The starting design was a nanobody modelled against the KH-like domain of the GTPase Der from Mycoplasmoides gallisepticum, with its CDR3 lying along a target strand and its CDR2 against a neighbouring patch of helix and loop.

Target: IKISTSLLNDVVQKAHMINQPPIFNGNRLSITYTTQAQGQIPTFVLFCNNPDYLHFSYARYLENKIREAFGLSYVPITLYFKSKN

Starting nanobody: AVQLQASGGGFVQPGGSLRLSCAASGFTSSIGMMGWFRQAPGKEREFVSYILWSTGDTWYEDSVKGRFTISRDNSKNTVYLQMNSLRAEDTATYYCAATPYGKFSFRNLSIYYWGQGTQVTVSS

Predicted complex (target, then binder):
């Protein structure tokens, strides 16, 4: 399954704008760009300011939004949060 | 090489308690998620509990919530599972598992490093 990068970013950025992640130690996870890695299991690389700001509930939220948008409800997927720096 | 060493399994009566531990070594970067799966004979390996290494945030499978508590010791790269109010249904081989930094999935088991199992048997 391949998803266009522009569609993927549209979905992720809209989800990010609608529901901002929680603050951790005065900071909040900020996702700037998302792409799909090659492989059999859909893997989405989310470039962000700092993966240390991630919470389980927010990761679940983003996972669900991607699944809903692209019909992946019964598919194992992986989110990979990477620092842009 | 990444290695996960689990211990603390055993034989216990219903209503009893056990504490599992799992030490990680060989990671070249930080641990992402670390926690526990379990597998009863003839069943698929199932999620029990995770801890997100950077924040300490935790997640539990519904059947263990309120009875099991996951915790960590960052200085030893070690996770613990305190199992209280044990039931016969908790009988399984318990596997410690961990992911590389930044990776998240409940369902894609191929991203996990796995320890050898430790047996937990709950029987009167």
């Amino acid at each position: 399954i391949k998803i266009s990068t522009s569609l993927l970013n549209d979905v992720v950025q809209k989800a990010h704008m609608i529901n901002q992640p929680p603050i951790f130690n005065g900071n909040r996870l900020s996702i700037t760009y998302t792409t799909q890695a090659q492989g059999q299991i859909p893997t989405f690389v989310l470039f962000c300011n700092n993966p240390d700001y991630l919470h389980f509930s927010y990761a679940r939220y983003l996972e669900n939004k991607i699944r809903e948008a692209f019909g992946l409800s019964y598919v194992p997927i992986t989110l990979y949060f990477k620092s842009k720096n | 090489a990444v290695q996960l060493q689990a211990s603390g399994g055993g034989f216990v009566q219903p209503g009893g308690s056990l504490r599992l531990s799992c030490a990680a070594s060989g990671f070249t970067s930080s641990i992402g998620m670390m926690g526990w799966f379990r597998q009863a004979p003839g069943k698929e390996r199932e999620f029990v509990s995770y801890i997100l290494w950077s924040t300490g945030d935790t997640w539990y499978e519904d059947s263990v919530k309120g009875r099991f508590t996951i915790s960590r010791d960052n200085s030893k790269n070690t996770v613990y599972l305190q199992m209280n109010s044990l039931r016969a249904e908790d009988t399984a081989t318990y596997y410690c598992a961990a992911t590389p930094y930044g990776k998240f999935s409940f369902r894609n088991l191929s991203i996990y490093y796995w320890g050898q199992g430790t047996q937990v048997t709950v029987s009167s």

Numbering runs sequentially along each chain, without an antibody scheme. In CDR3, G102 and F104 made backbone hydrogen bonds with target F81 and L79, while Y101 lay against target P51 and D52. Binder M33, Y50, L52, D57 and W59 gathered around target F56. Every structure described here, like every gain, loss or lack of change, is a computational estimate rather than a measurement. Each mutant was built on, and compared with, the best design so far, called the template.

The first edit, G to Y at position 102, was predicted to be deleterious. Glycine had paired its backbone with target F81, whereas the mutant could not be placed reliably on the target. Where two backbones come this close, there may be little room for an aromatic ring.

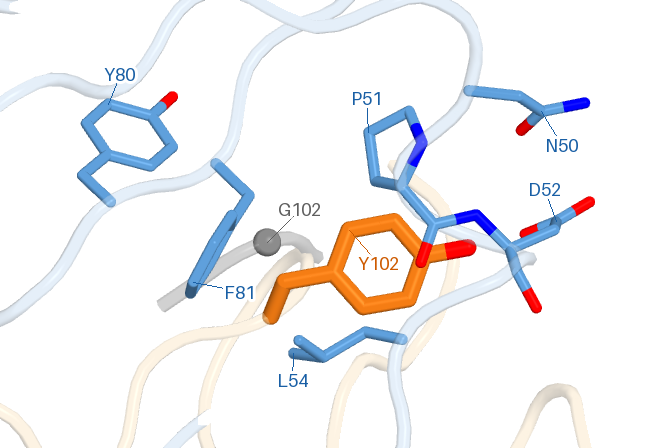
G to Y at position 102, laid onto the template's pose near target P51, Y80 and F81, with the old side chain gray, the new one orange and target residues blue. In every panel, a dashed line is a polar contact in that particular model; the description keeps to bonds found in a majority of the models.

N to Y at position 108 was also predicted to be deleterious. Asparagine had touched target I41 and hydrogen-bonded to target T78. The mutant's pose was uncertain, but a long, rigid tyrosine would plausibly struggle to reproduce the small amide's bond.

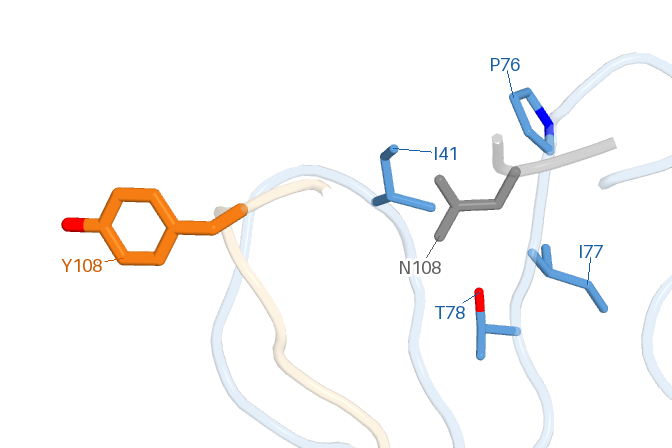
N to Y at position 108, laid onto the template's pose near target I41 and T78.

For F to N at position 104, the predicted effect was deleterious. The phenyl ring had rested against target F56 and A59, a nonpolar surface that a small polar side chain would probably cover poorly. No dependable pose emerged to check this reading.

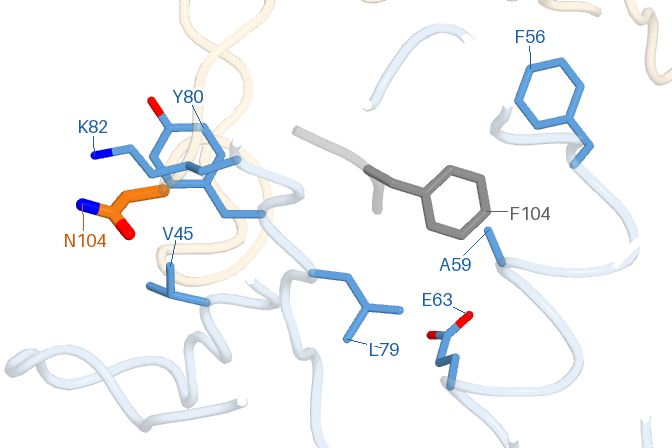
F to N at position 104, overlaid on the template's pose near target F56, A59 and L79.

A mutant combining D to L at position 57 with G to A at position 102 was predicted to be deleterious. Aspartate had contacted target F56 and bonded to its backbone, while glycine had paired with target F81. With two edits and no reliable pose, neither could be singled out.

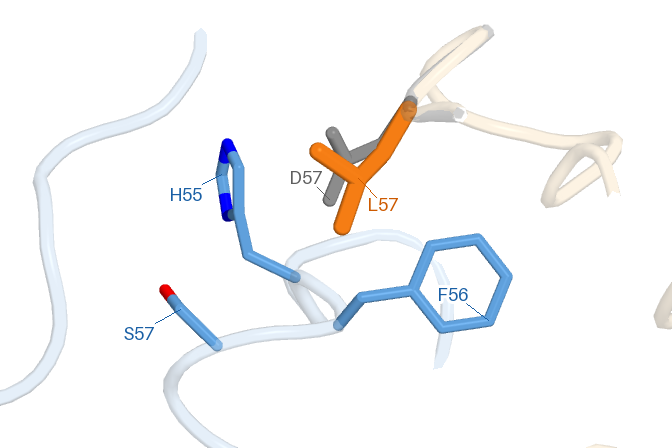
D to L at position 57, overlaid on the template's pose near target H55, F56 and S57.

T to V at position 55, in CDR2, was predicted to be neutral, so the starting design remained the template. Valine kept threonine's contact with target F24 and added target D52, while binder Y50 and D57 stopped packing against target F56. The two side chains have similar shapes, suggesting that the hydroxyl mattered little.

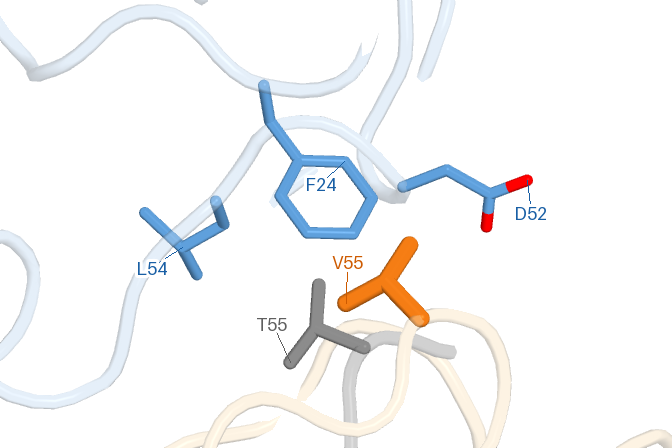
T to V at position 55, with target F24, D52 and L54.

S to R at position 54 was predicted to be beneficial, and this mutant became the template. Serine had simply rested against target D52; arginine kept that contact and added a salt bridge. The charge pairing probably explained the gain, even though binder D57 no longer packed against target F56.

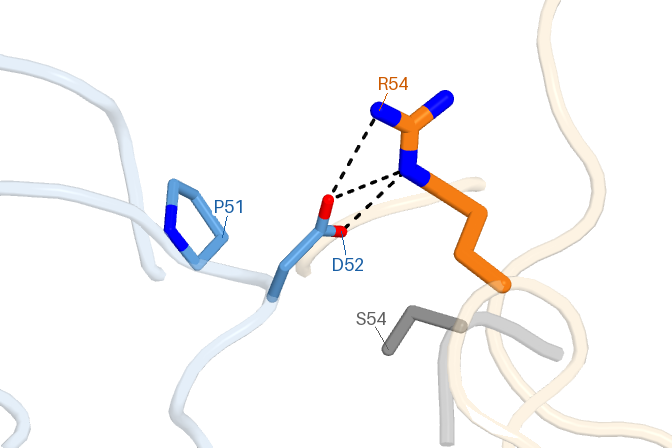
S to R at position 54, with target P51 and D52.

The prediction for K to M at position 103 was neutral, and lysine stayed. Both residues lay against target Y80, which suggests that the ring was served by a long, flexible side chain, with or without a charged tip.

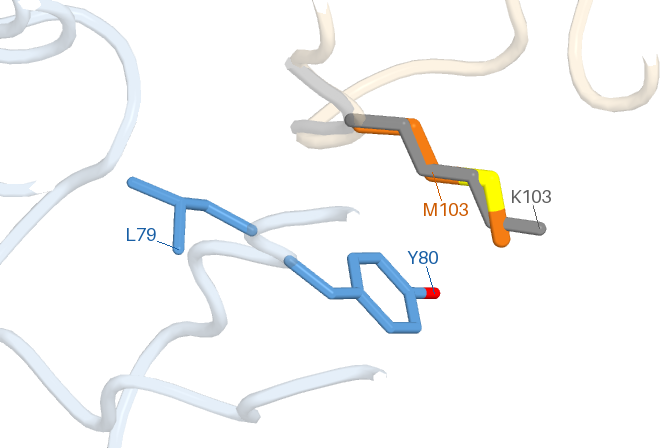
K to M at position 103, with target L79 and Y80.

D to S at position 57 was likewise predicted to be neutral and was not kept. Aspartate had touched target H55 and bonded to the backbone of target F56, while serine made no lasting contact. Those interactions apparently brought little net benefit, perhaps because drawing a carboxylate out of water has its own cost.

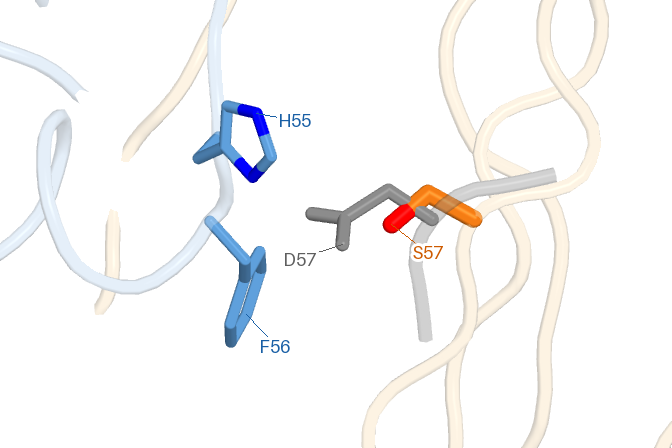
D to S at position 57, with target H55 and F56.

Together, G to I at position 102 and F to E at position 106 were predicted to be strongly deleterious. Glycine had bonded to target F81 and phenylalanine had lain against target R60 and E63, but the mutant had no trustworthy pose. Branched isoleucine may have crowded the backbone pairing, and glutamate may have repelled target E63; their effects could not be separated.

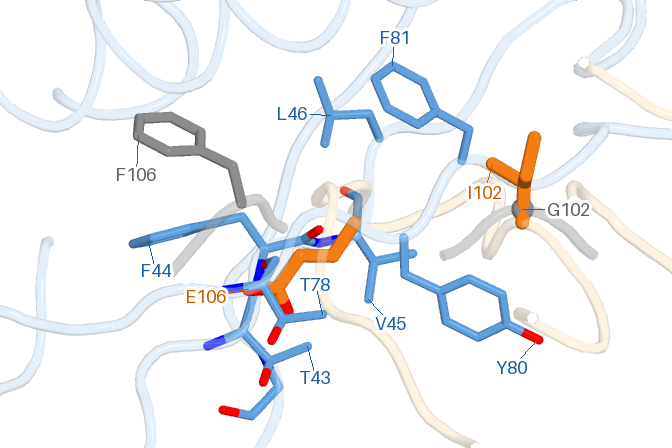
G to I at position 102 and F to E at position 106, laid onto the template's pose, with target residues including T78, Y80 and F81.

Pairing R to S at position 54 with F to T at position 106 was predicted to be beneficial, and both edits entered the template. Serine gave up the salt bridge to target D52 but bonded to that residue's backbone. Threonine preserved the packing against target R60 and E63 and added hydrogen bonds to target E63 and R67. Because position 54 had reverted, this mutant differed from the start only by T106, which isolated that edit's benefit. A small hydroxyl-bearing residue seemed to suit this charged helix face better than a phenyl ring.

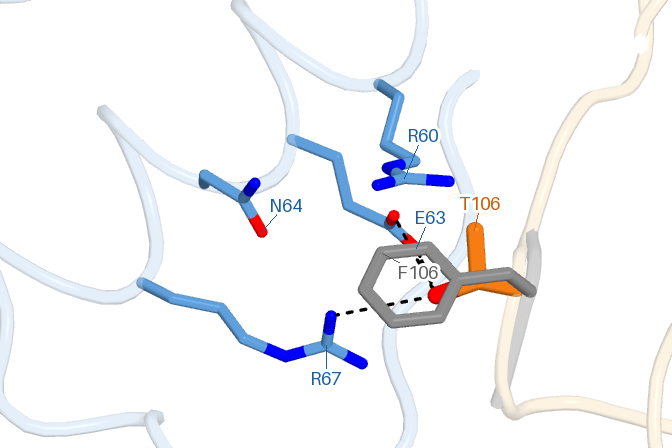
F to T at position 106, with target R60, E63 and R67.

G to N at position 102 was predicted to be strongly deleterious. In place of glycine's backbone pairing with target F81, the modelling gave no settled arrangement. As with tyrosine, the site may have lacked space for a side chain, or required a backbone bend that glycine adopts most easily.

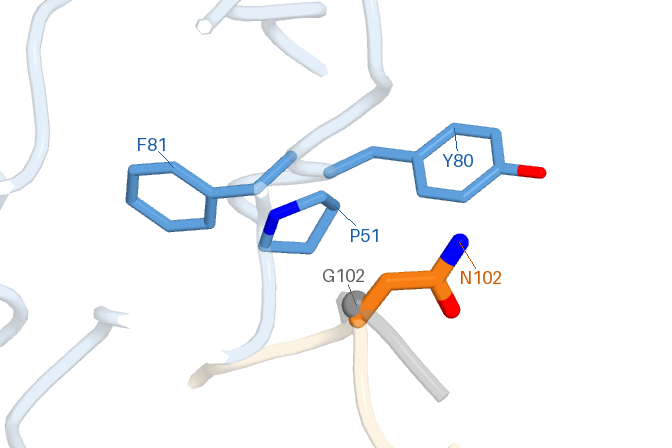
G to N at position 102, with target P51, Y80 and F81.

A deleterious effect was predicted for Y to S at position 101. Serine still hydrogen-bonded to target D52, but lost tyrosine's bond to that residue's backbone and its packing against target P51 and D52. Several contacts elsewhere also lapsed. The ring's broad surface appeared to supply something a hydroxyl alone could not.

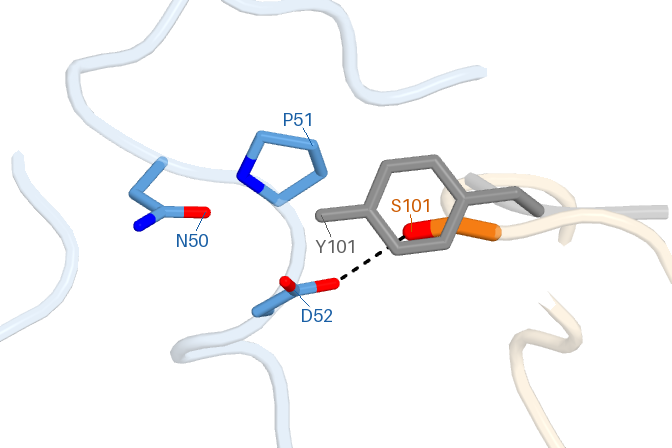
Y to S at position 101, with target N50, P51 and D52.

Changing T to H at position 106 was predicted to be deleterious. Histidine touched and hydrogen-bonded to target R60, but gave up threonine's bonds to target E63 and R67, and binder F104 lost contact with target E63. Like phenylalanine, it may have been too bulky to let the loop settle against the helix.

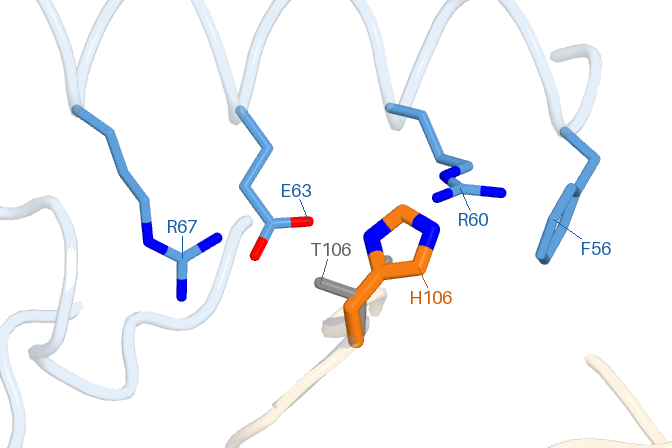
T to H at position 106, with target R60, E63 and R67.

D to S at position 57, tried on the template carrying S54 and T106, was predicted to be beneficial and was carried forward. Serine replaced aspartate's packing against target H55 and bond to the target F56 backbone with a hydrogen bond to H55. Binder M33 gained contact with target L54, while binder L52 lost target H55 and F56. The same edit had been neutral earlier, so its value seemed to depend on the rest of the binder.

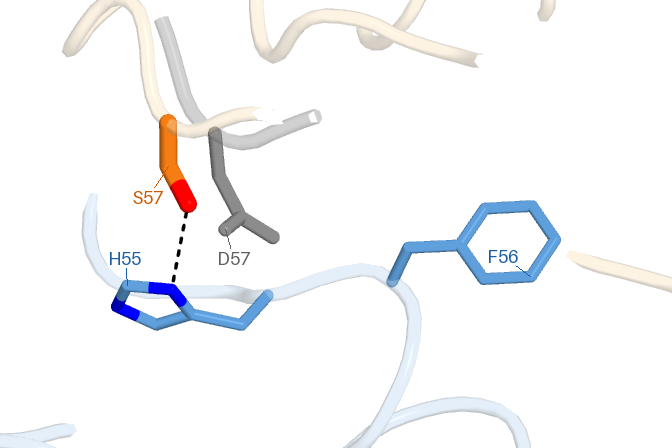
D to S at position 57, beside target H55 and F56.

For S to D at position 54, the prediction was strongly deleterious. Serine had touched target D52 and bonded to its backbone, whereas aspartate held no stable contact. Neighbouring contacts shifted too, with binder M33 leaving target L54 and F56. Repulsion from target D52 is a likely cause, consistent with the earlier benefit of arginine here.

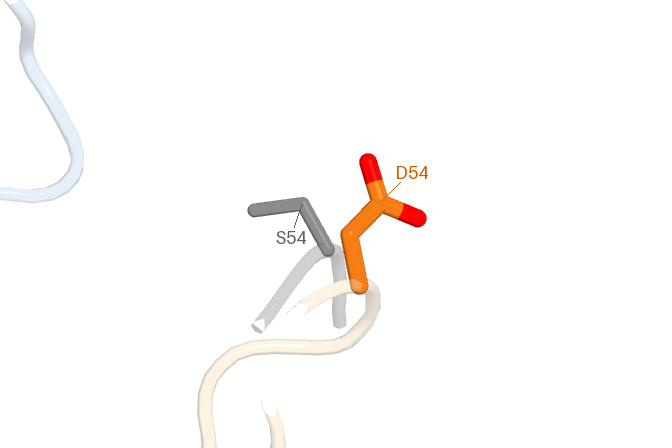
S to D at position 54, with the old binder laid onto the new pose and no target residue near enough to draw.

L to D at position 52 was also predicted to be strongly deleterious. Leucine had packed against target L54, but aspartate only grazed target F24. Binder M33 lost target L54, and binder S54 lost its hold on target D52. A short, charged side chain was probably a poor partner for a leucine, especially with a target acid nearby.

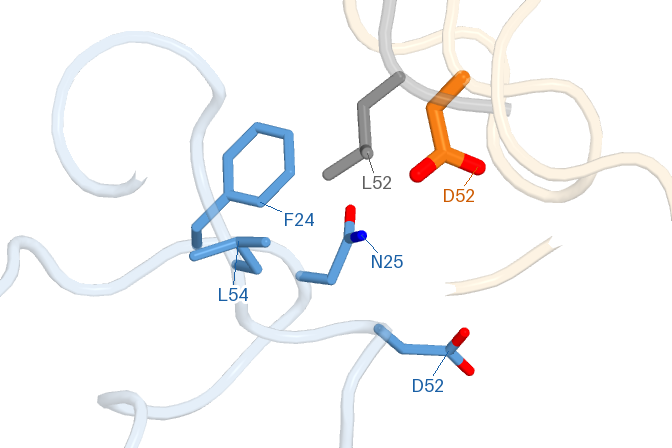
L to D at binder position 52, with target F24, D52 and L54.

L to H at position 52 was predicted to be beneficial, giving a new template. Histidine retained the packing against target L54 and added a hydrogen bond to its backbone. Binder S54 switched its bond from the backbone to the side chain of target D52, and binder T55 reached the same residue. Target H55 now bonded to the backbone of binder T58 instead of to binder S57. Histidine's advantage plausibly lay in a ring that can both pack and hydrogen-bond.

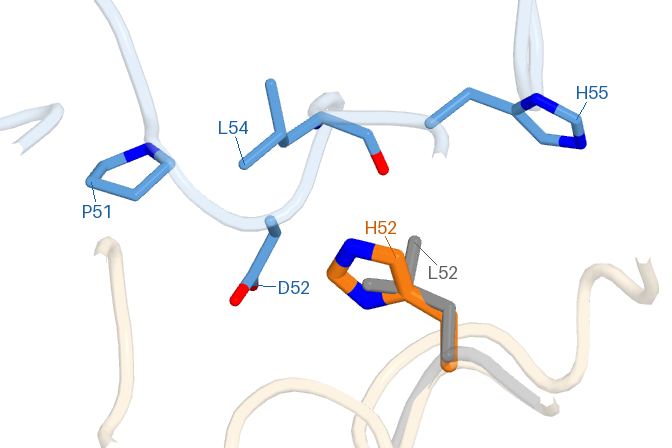
L to H at binder position 52, with target D52, L54 and H55.

F to Y at position 104 was predicted to be strongly deleterious. Tyrosine kept the packing against target F56, A59, R60 and E63 and the backbone pairing with target L79. Elsewhere, binder T58 lost its bond to target H55, and binder T106 its contact with target R60. These small changes did not explain so large an effect, although burying a hydroxyl without a partner is one possible cost.

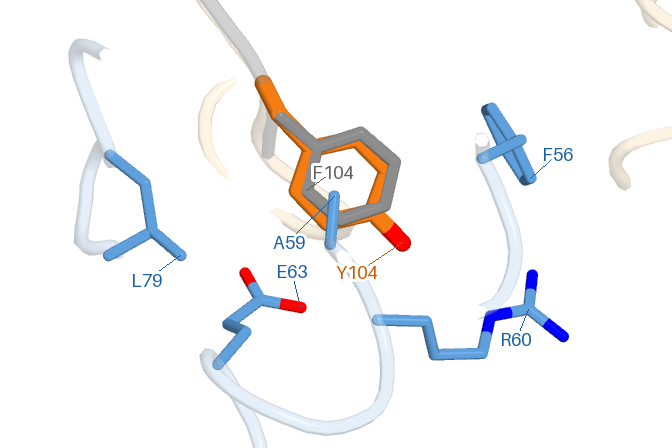
F to Y at position 104, with target F56, A59, R60, E63 and L79.

The best design overall was the template carrying L to H at position 52, D to S at position 57 and F to T at position 106. It was predicted to be far better than the start, and its interface was modelled with confidence.

Final nanobody: AVQLQASGGGFVQPGGSLRLSCAASGFTSSIGMMGWFRQAPGKEREFVSYIHWSTGSTWYEDSVKGRFTISRDNSKNTVYLQMNSLRAEDTATYYCAATPYGKFSTRNLSIYYWGQGTQVTVSS

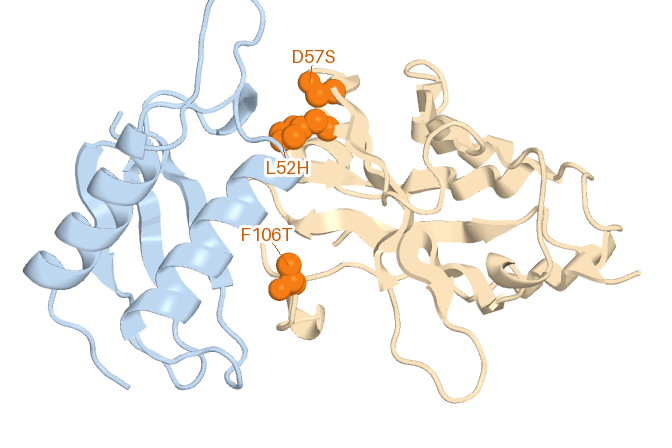
The whole final complex, with the target pale blue, the binder pale orange and the side chains that differ from the start as orange spheres.

For this target, the predictions favored a CDR3 that paired its backbone with target L79 and F81, using glycine at position 102 and phenylalanine at 104. Around that core they favored tyrosine at 101 to cover target P51 and D52, asparagine at 108 to bond with target T78, and a small, polar threonine at 106 facing target E63. In CDR2 they preferred histidine at 52, which both packed against and bonded to target L54, and serine or arginine at 54 beside target D52. Serine at binder position 57 helped in one of its two settings, while positions 55 and 103 tolerated nonpolar replacements of similar size.

The predictions argued against acidic residues at binder positions 52 and 54, every replacement tried for G102, shrinking Y101 to serine, and bulky rings at 106 or 108. They also disfavored added polarity at position 104, even a single hydroxyl.